The target was a helix-turn-helix transcriptional regulator from Pseudomonas.

Target sequence: MARLEQIAPAPHPRAPATGGLCPRRERMVKQLILANLGDSLEVAELARACALSRSHFSRAFKCSTGLSPQEWIRQQRIQRAKELIIHSALSLTQISQECGFCDQAHFCHIFSRSEGVNPMTWRNHQLRVIAA

Starting nanobody (VHH), numbered sequentially along the chain: EVQVVESGGGLVQPGGSLRLSCAASGFPRSIIPMGIAWYRQAPGNQHERVAIILTNGETFYPDSVKGRFTISRDNAKNTGYLQMNSLKSEDTAVYYCARIVVDVDTGVFSTYWGQGTQVTVSS

In silico complex, binder last:
């Protein structure tokens, strides 16, 4: 009669993030995106910066952030637009360009879906709050 | 303990110049600067945006100050500047600096304000 005793594998002291970006890569790629929101941001170039294939990068990014790279970029572009609306005298056309939108109409559509009001209405409300 | 401190305001005659400073300190390492802006507010008036400098160095001004005001920054000192030339009585206001930042770890944008510095242009 043979008994087989299996040694339970020792748990890792700290398991790496399952399917996600390592913390260093995650911070690096987010910094790259945030510094270049007004430019064309290609997912393939972001993946190359992480030394990953495009498909691997997209999965890992979504695992780490909950959003695809394109969704995350769009969200950050809207947040930057809100800051420019508050803090600058730029026209909506200029803000659209500075935030990397292809044209003002597309910008207004995406902004309105995100914020519930068009950018001009949103700007006027914010100016009244600051002035008060 | 983030601090934003404006300085350089004062009393000046029409045609004169002033240089405002906006020094910042105490930002966590995760903070990325996104821009520096200057506002002004005269009594009884709405806030007016007077200048912004973006991280790429681009600057924008409204027509009311274009050609007379220049915004700049010194990244090593974490300080923004507003050079105001050819000052007019209508430039009299409290001037405010805004530091626009984003936290890389959270993705949250924030604005840190100074308390304002008075600029008075009168004979």
């Amino acid at each position: 009669m043979a008994r087989l005793e299996q040694i339970a594998p020792a748990p890792h002291p700290r398991a790496p993030a399952t399917g996600g970006l390592c913390p260093r890569r995650e911070r690096m790629v987010k910094q790259l995106i945030l510094a270049n929101l007004g430019d064309s941001l290609e997912v393939a170039e972001l993946a190359r910066a992480c030394a990953l294939s495009r498909s691997h990068f997209s999965r890992a990014f979504k695992c780490s952030t909950g959003l695809s790279p394109q969704e995350w970029i769009r969200q950050q572009r809207i947040q930057r637009a809100k800051e420019l609306i508050i803090h600058s005298a730029l026209s909506l056309t200029q803000i659209s360009q500075e935030c990397g939108f292809c044209d003002q109409a597309h910008f207004c559509h995406i902004f309105s879906r995100s914020e519930g009001v068009n950018p001009m209405t949103w700007r006027n409300h914010q100016l009244r709050v600051i002035a008060a | 303990e983030v601090q934003v401190v404006e300085s350089g305001g004062g009393l000046v005659q029409p045609g004169g110049s002033l240089r405002l400073s906006c020094a910042a300190s105490g930002f966590p390492r995760s903070i990325i600067p996104m821009g520096i802006a200057w506002y002004r507010q005269a009594p009884g008036n709405q806030h007016e945006r007077v200048a912004i400098i973006l991280t790429n160095g681009e600057t924008f001004y409204p027509d009311s100050v274009k050609g007379r005001f220049t915004i700049s920054r010194d990244n090593a000192k974490n300080t923004g500047y507003l050079q105001m030339n050819s000052l007019k009585s209508e430039d009299t206001a409290v001037y405010y600096c805004a530091r626009i930042v984003v936290d890389v770890d959270t993705g949250v944008f924030s604005t840190y304000w100074g308390q304002g510095t008075q600029v008075t242009v009168s004979s």

Nothing was measured in a lab; all structures and outcomes were computed.

## Step 1: position 109

Changing phenylalanine 109 to serine in the binder's CDR3 ranked worse than the starting design, which remained the reference (the best design so far). Phe109 had rested against the target's Leu34, Gln79, Arg80 and Glu83. The variant could not be placed reliably, but serine was probably too small to cover that helical surface.

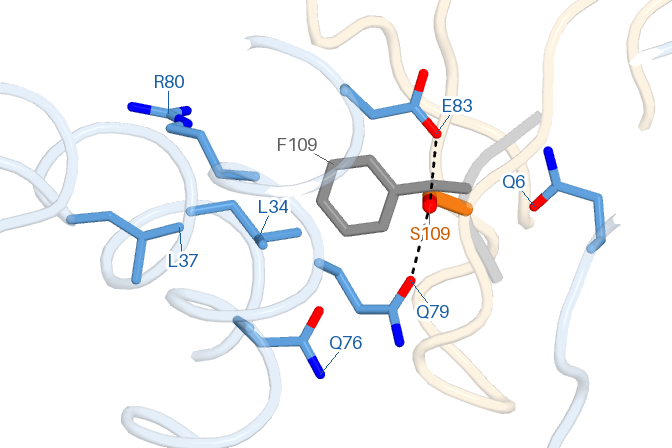
Phenylalanine 109 (gray) to serine (orange), with target residues including Leu34, Gln79, Arg80 and Glu83 in blue. Only one of the repeated predictions is pictured each time, with dashes for its possible hydrogen bonds; the text follows the consensus of the predictions, so the two can differ.

## Step 2: positions 52 and 111

Isoleucine 52 to methionine, together with threonine 111 to aspartate, decreased predicted affinity, and neither was kept. Ile52 had packed against target His87 and Ser88, while Thr111 had hydrogen-bonded to target Glu83 and His87. The new contacts were uncertain. An aspartate might have been repelled by Glu83, though either replacement could have caused the drop.

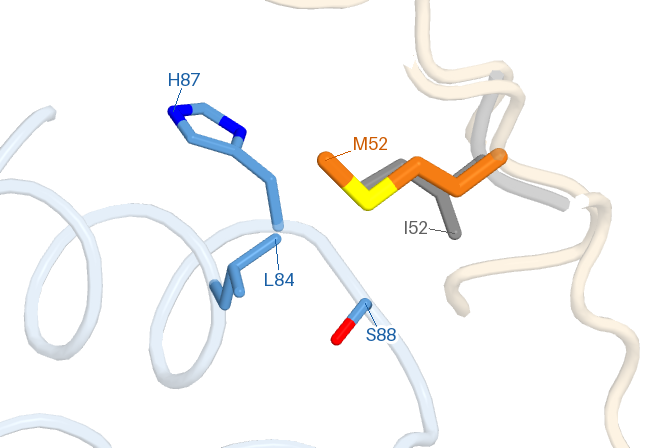
Isoleucine 52 to methionine, beside target Leu84, His87 and Ser88.

## Step 3: positions 60 and 105

Predicted binding was reduced by phenylalanine 60 to tyrosine plus aspartate 105 to serine, so the reference stood. Phe60 had lain against target Leu90 and Glu98, and Asp105 had formed a salt bridge with target Arg27. No dependable pose emerged to show whether the added hydroxyl or the missing charge mattered more.

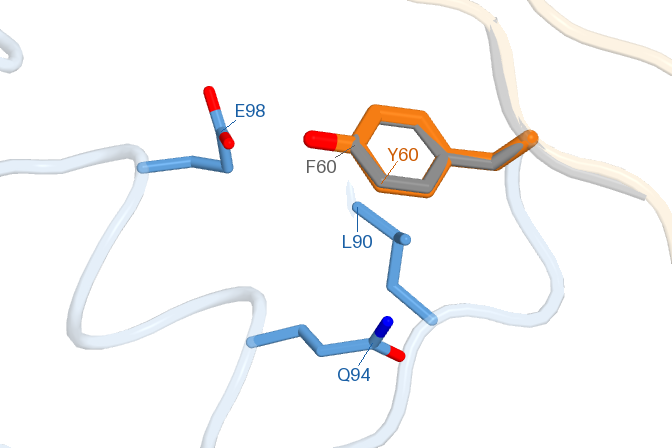
Phenylalanine 60 to tyrosine, overlaid on the earlier design's pose, with target Leu90, Gln94 and Glu98.

## Step 4: positions 30 and 54

The pairing of serine 30 to glutamine and leucine 54 to lysine was predicted to be harmful and was dropped. Ser30 in CDR1 had only grazed target Arg27, and Leu54 in CDR2 had packed against target Glu98. Lysine near a glutamate might look attractive, but target Arg80 and Leu84 were also nearby and may have suited leucine better. Without a reliable pose, that remained a guess.

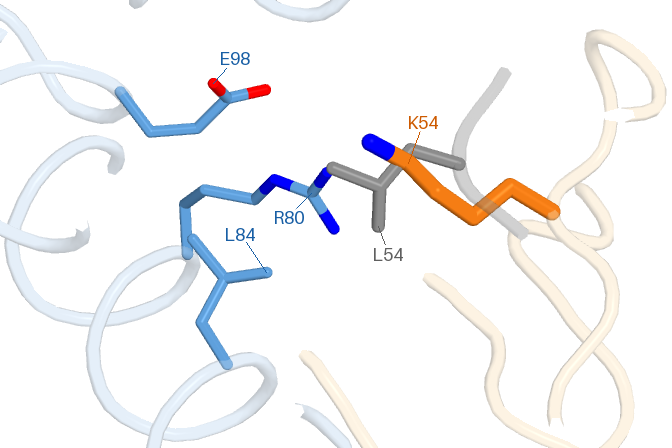
Leucine 54 to lysine, with target Arg80, Leu84 and Glu98.

## Step 5: position 52

On its own, isoleucine 52 to methionine ranked worse than the reference and was discarded. It was therefore unfavorable even without the aspartate of step 2. Methionine's placement was again unclear, but the compact, branched isoleucine plausibly fitted against target His87 and Ser88 better than a longer, flexible chain did.

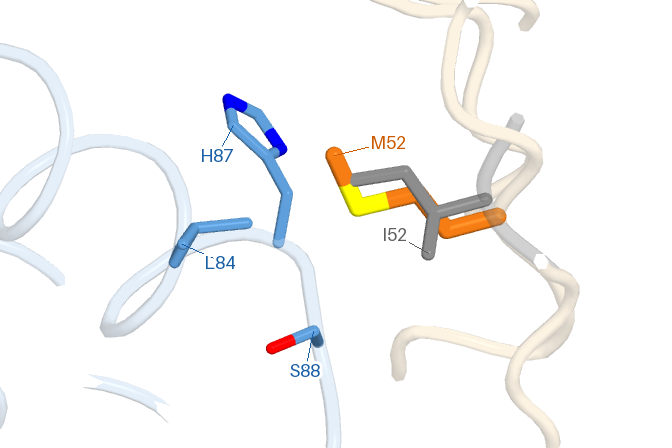
Isoleucine 52 to methionine as a single replacement, near target Leu84, His87 and Ser88.

## Step 6: position 109

With phenylalanine 109 to tryptophan, predicted affinity was far higher, and this variant became the reference. Trp109 kept the contacts with target Gln79, Arg80 and Glu83, reached Leu37 in place of Leu34, and added a hydrogen bond to Gln76. Elsewhere, binder Leu54 gained packing against target Leu84.

Tryptophan offers a broader ring system than phenylalanine, plus an NH that can donate a hydrogen bond. Taken with the serine result, this suggested a site that rewarded a large aromatic side chain.

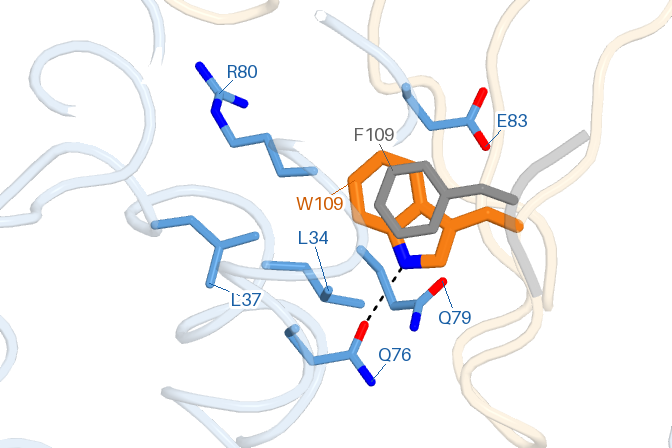
Phenylalanine 109 to tryptophan, among target Leu34, Leu37, Gln76, Gln79, Arg80 and Glu83.

## Step 7: position 60

Phenylalanine 60 to methionine in CDR2 ranked far worse and was not retained. Methionine still touched target Leu90 but gave up the contact with Glu98, and binder Trp109 lost its packing against target Leu37. Hydrophobicity alone was apparently not enough: the flat ring may have helped seat the whole binder by spanning Leu90 and Glu98.

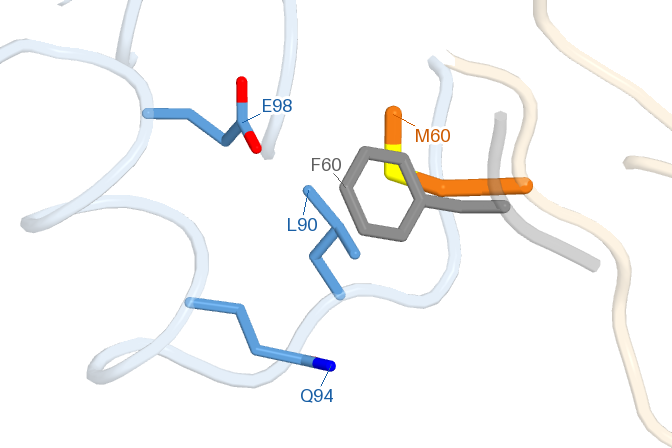
Phenylalanine 60 to methionine, with target Leu90, Gln94 and Glu98.

## Step 8: positions 30 and 105

Serine 30 to aspartate and aspartate 105 to tryptophan together improved predicted binding, and both entered the reference. Asp30 took over the salt bridge to target Arg27 that Asp105 had made. Trp105 lay across target Pro23, Glu26 and Arg27, with its backbone hydrogen-bonded to target Lys30. The backbone of binder Arg29 also gained a hydrogen bond to Arg27.

The target's arginine thus kept an acidic partner while CDR3 covered more of the helix. That could explain the gain, although neither replacement could be credited separately.

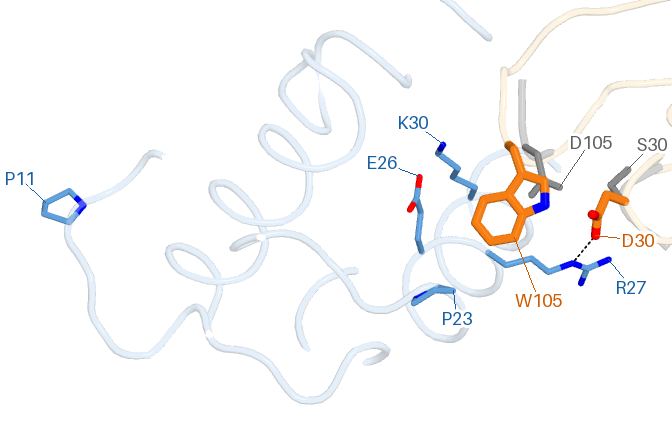
Aspartate 105 to tryptophan and serine 30 to aspartate, with target Pro23, Glu26, Arg27 and Lys30.

## Step 9: position 34

Predicted binding was essentially unchanged by methionine 34 to threonine, and the reference kept methionine. Binder Met34 had only brushed target Leu34 and Leu37, and threonine made no consistent contact, so there was probably little to lose. The hydrogen bond from binder Arg29's backbone to target Arg27 disappeared at no evident cost.

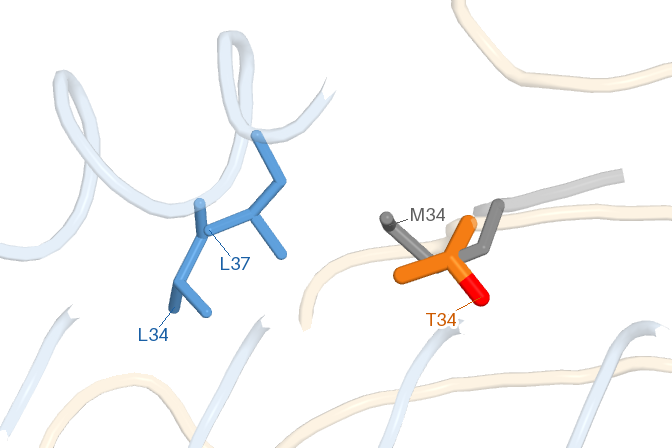
Binder methionine 34 to threonine, near target Leu34 and Leu37.

## Step 10: positions 105 and 109

Combining tryptophan 105 to aspartate with tryptophan 109 to asparagine sharply decreased predicted affinity, so both tryptophans stayed. The variant lacked the rings that had covered the patches around target Arg27 and Arg80, and it had no convincing pose. Aspartate 105 had been present in earlier references, whereas a small polar residue at 109 had already fared poorly. Position 109 was therefore the likelier main cause, though it was not isolated here.

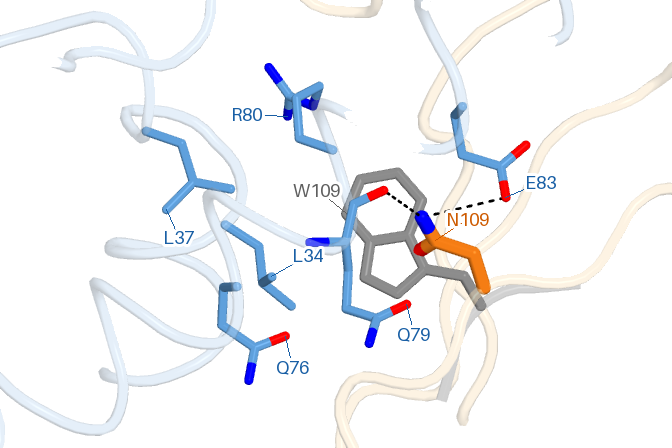
Tryptophan 109 to asparagine, with target Leu37, Gln76, Gln79, Arg80 and Glu83.

## Step 11: positions 30 and 111

A variant carrying aspartate 30 to isoleucine and threonine 111 to tyrosine ranked far worse and was set aside. Isoleucine could not replace Asp30's salt bridge to target Arg27, and tyrosine may have been too bulky where Thr111 had hydrogen-bonded to target Glu83 and His87. The modelled complex was too uncertain to confirm either explanation.

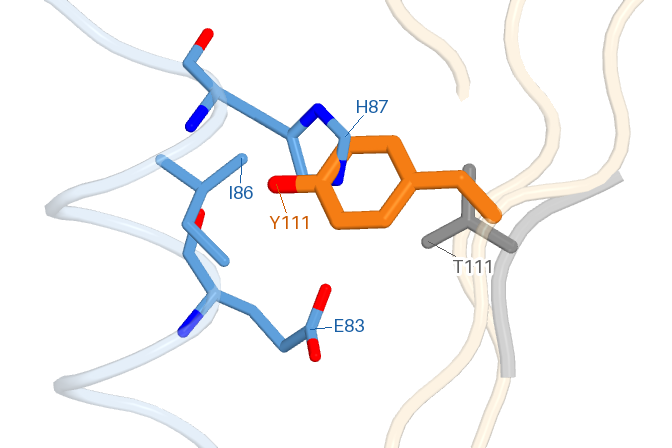
Threonine 111 to tyrosine, overlaid on the earlier design's pose, with target Glu83, Ile86 and His87.

## Step 12: positions 29 and 107

Arginine 29 to asparagine with glycine 107 to leucine was predicted to be very harmful, leaving the reference as it was. Asn29 kept the backbone hydrogen bond to target Arg27 and removed a positive charge close to it. Leu107 packed against target Trp72 and Gln76 but lost glycine's backbone hydrogen bond to Gln76.

Other CDR3 contacts went too: Val102 with target Leu34, Val104 with target Gln31, and the Trp105 backbone with target Lys30. Glycine allows backbone shapes that leucine disfavors, so a distorted loop was a reasonable reading, although a contribution from Asn29 could not be excluded.

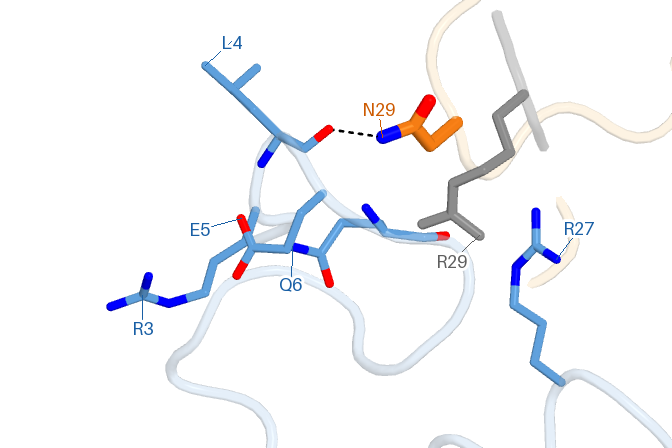
Arginine 29 to asparagine, with target Arg3, Leu4, Glu5, Gln6 and Arg27.

## Step 13: positions 52 and 107

Predicted affinity was far lower after isoleucine 52 to leucine and glycine 107 to tyrosine, and neither was carried forward. Ile52 had sat against target His87 and Ser88, and Gly107's backbone had bonded to target Gln76; their successors could not be located with confidence. A bulky residue at 107 had again accompanied a large drop, but the altered branching at 52 may also have counted.

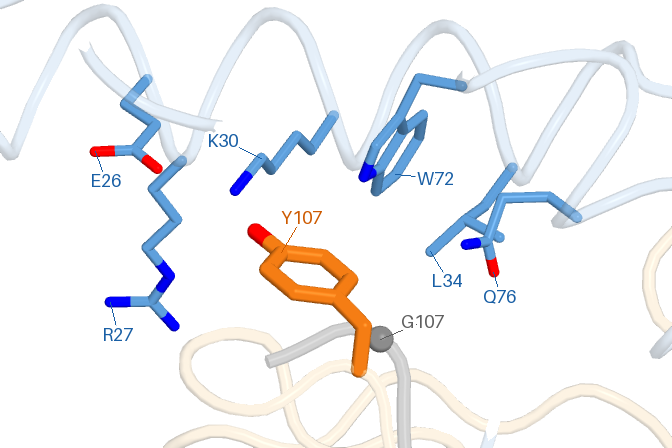
Glycine 107 to tyrosine, with target Lys30, Leu34, Trp72 and Gln76.

## Step 14: positions 32 and 58

Isoleucine 32 to methionine plus glutamate 58 to lysine increased predicted affinity, and the pair joined the reference. Ile32 had been making only marginal contact with target Arg27 and Gln31, whereas the longer Met32 settled against target Gln31, Leu34 and Ala35. In CDR2, Glu58 had placed a negative charge near target Glu98; Lys58 packed against that glutamate and formed a salt bridge with it. Both better reach and the switch from repulsion to attraction were plausible contributors, in unknown proportions.

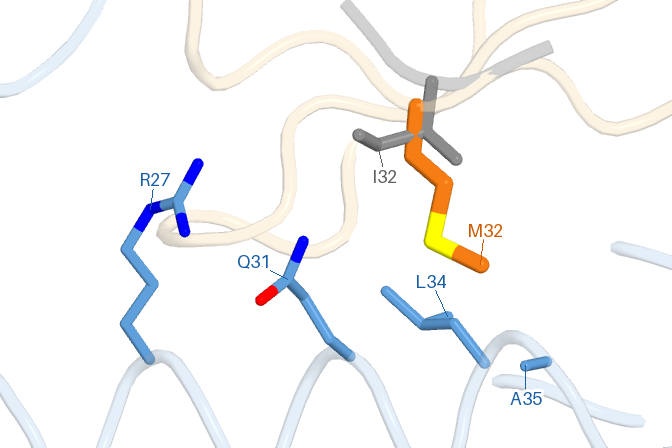
Isoleucine 32 to methionine, with target Arg27, Gln31, Leu34 and Ala35.

## Step 15: position 105

Tryptophan 105 to glutamine was predicted to be harmless but brought no clear gain, so the reference kept tryptophan. Gln105 lost the packing against target Pro23, Glu26 and Arg27 while preserving the backbone hydrogen bond to target Lys30, and binder Val104 gained contact with target Leu34. The ring thus seemed dispensable. The gain in step 8 may have owed more to Asp30, to this backbone bond or to removing the charge at 105.

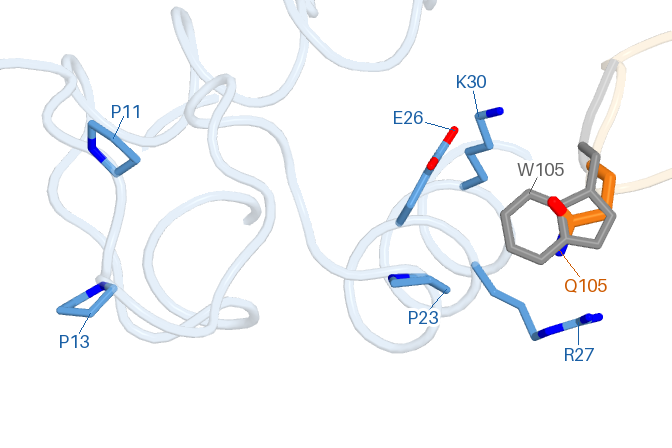
Tryptophan 105 to glutamine, with target Pro23, Glu26, Arg27 and Lys30.

## Step 16: positions 34 and 52

Methionine 34 to valine alongside isoleucine 52 to valine ranked worse, and the reference held. Binder Met34 had by now been packing against target Leu34, whereas Val34 only skimmed target Arg80. Val52 retained isoleucine's contacts with target His87 and Ser88, and binder Val104 picked up target Leu34. The contacts did not clearly explain the drop, though the smaller side chains may have filled the interface less well.

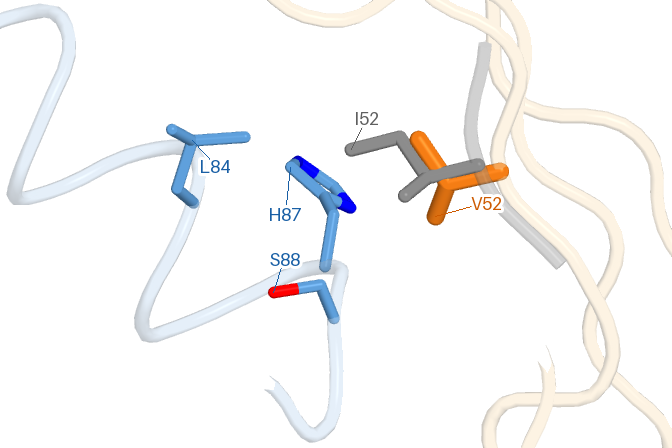
Isoleucine 52 to valine, with target Leu84, His87 and Ser88.

## The best design and what the predictions favored

The design from step 14 was the best overall. It ranked far better than the start, and its interface was predicted with confidence. It carried serine 30 to aspartate, isoleucine 32 to methionine, glutamate 58 to lysine, aspartate 105 to tryptophan and phenylalanine 109 to tryptophan.

Final sequence: EVQVVESGGGLVQPGGSLRLSCAASGFPRDIMPMGIAWYRQAPGNQHERVAIILTNGKTFYPDSVKGRFTISRDNAKNTGYLQMNSLKSEDTAVYYCARIVVDVWTGVWSTYWGQGTQVTVSS

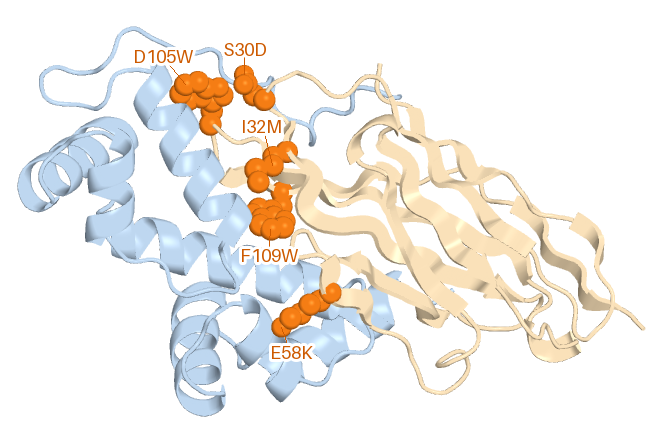
The final complex, with the target in pale blue, the binder in pale orange and the side chains that differ from the start as orange spheres.

The predictions most clearly favored tryptophan at binder position 109, against target Leu37, Gln76, Gln79, Arg80 and Glu83. Single replacements also supported phenylalanine at 60, across target Leu90 and Glu98, and isoleucine at 52, beside target His87 and Ser88. His87 was further surrounded by the binder's Ile100 and Thr111 and by framework residues Tyr39, Arg49 and Trp113, of which only Thr111 was varied.

On the weaker evidence of paired replacements, the predictions favored an acid at 30 facing target Arg27, a base at 58 facing target Glu98, and a long hydrophobic side chain at 32. They also leaned toward keeping leucine at 54, glycine at 107 and a small hydrogen-bonding residue at 111. There was more freedom at 105, which accepted glutamine, and at 34, which accepted threonine while its contact was marginal.

For higher predicted affinity, the things to avoid were small polar residues at 109, methionine at 52 or 60 and, less certainly, bulky side chains at 107 or 111 and a negative charge facing target Glu98.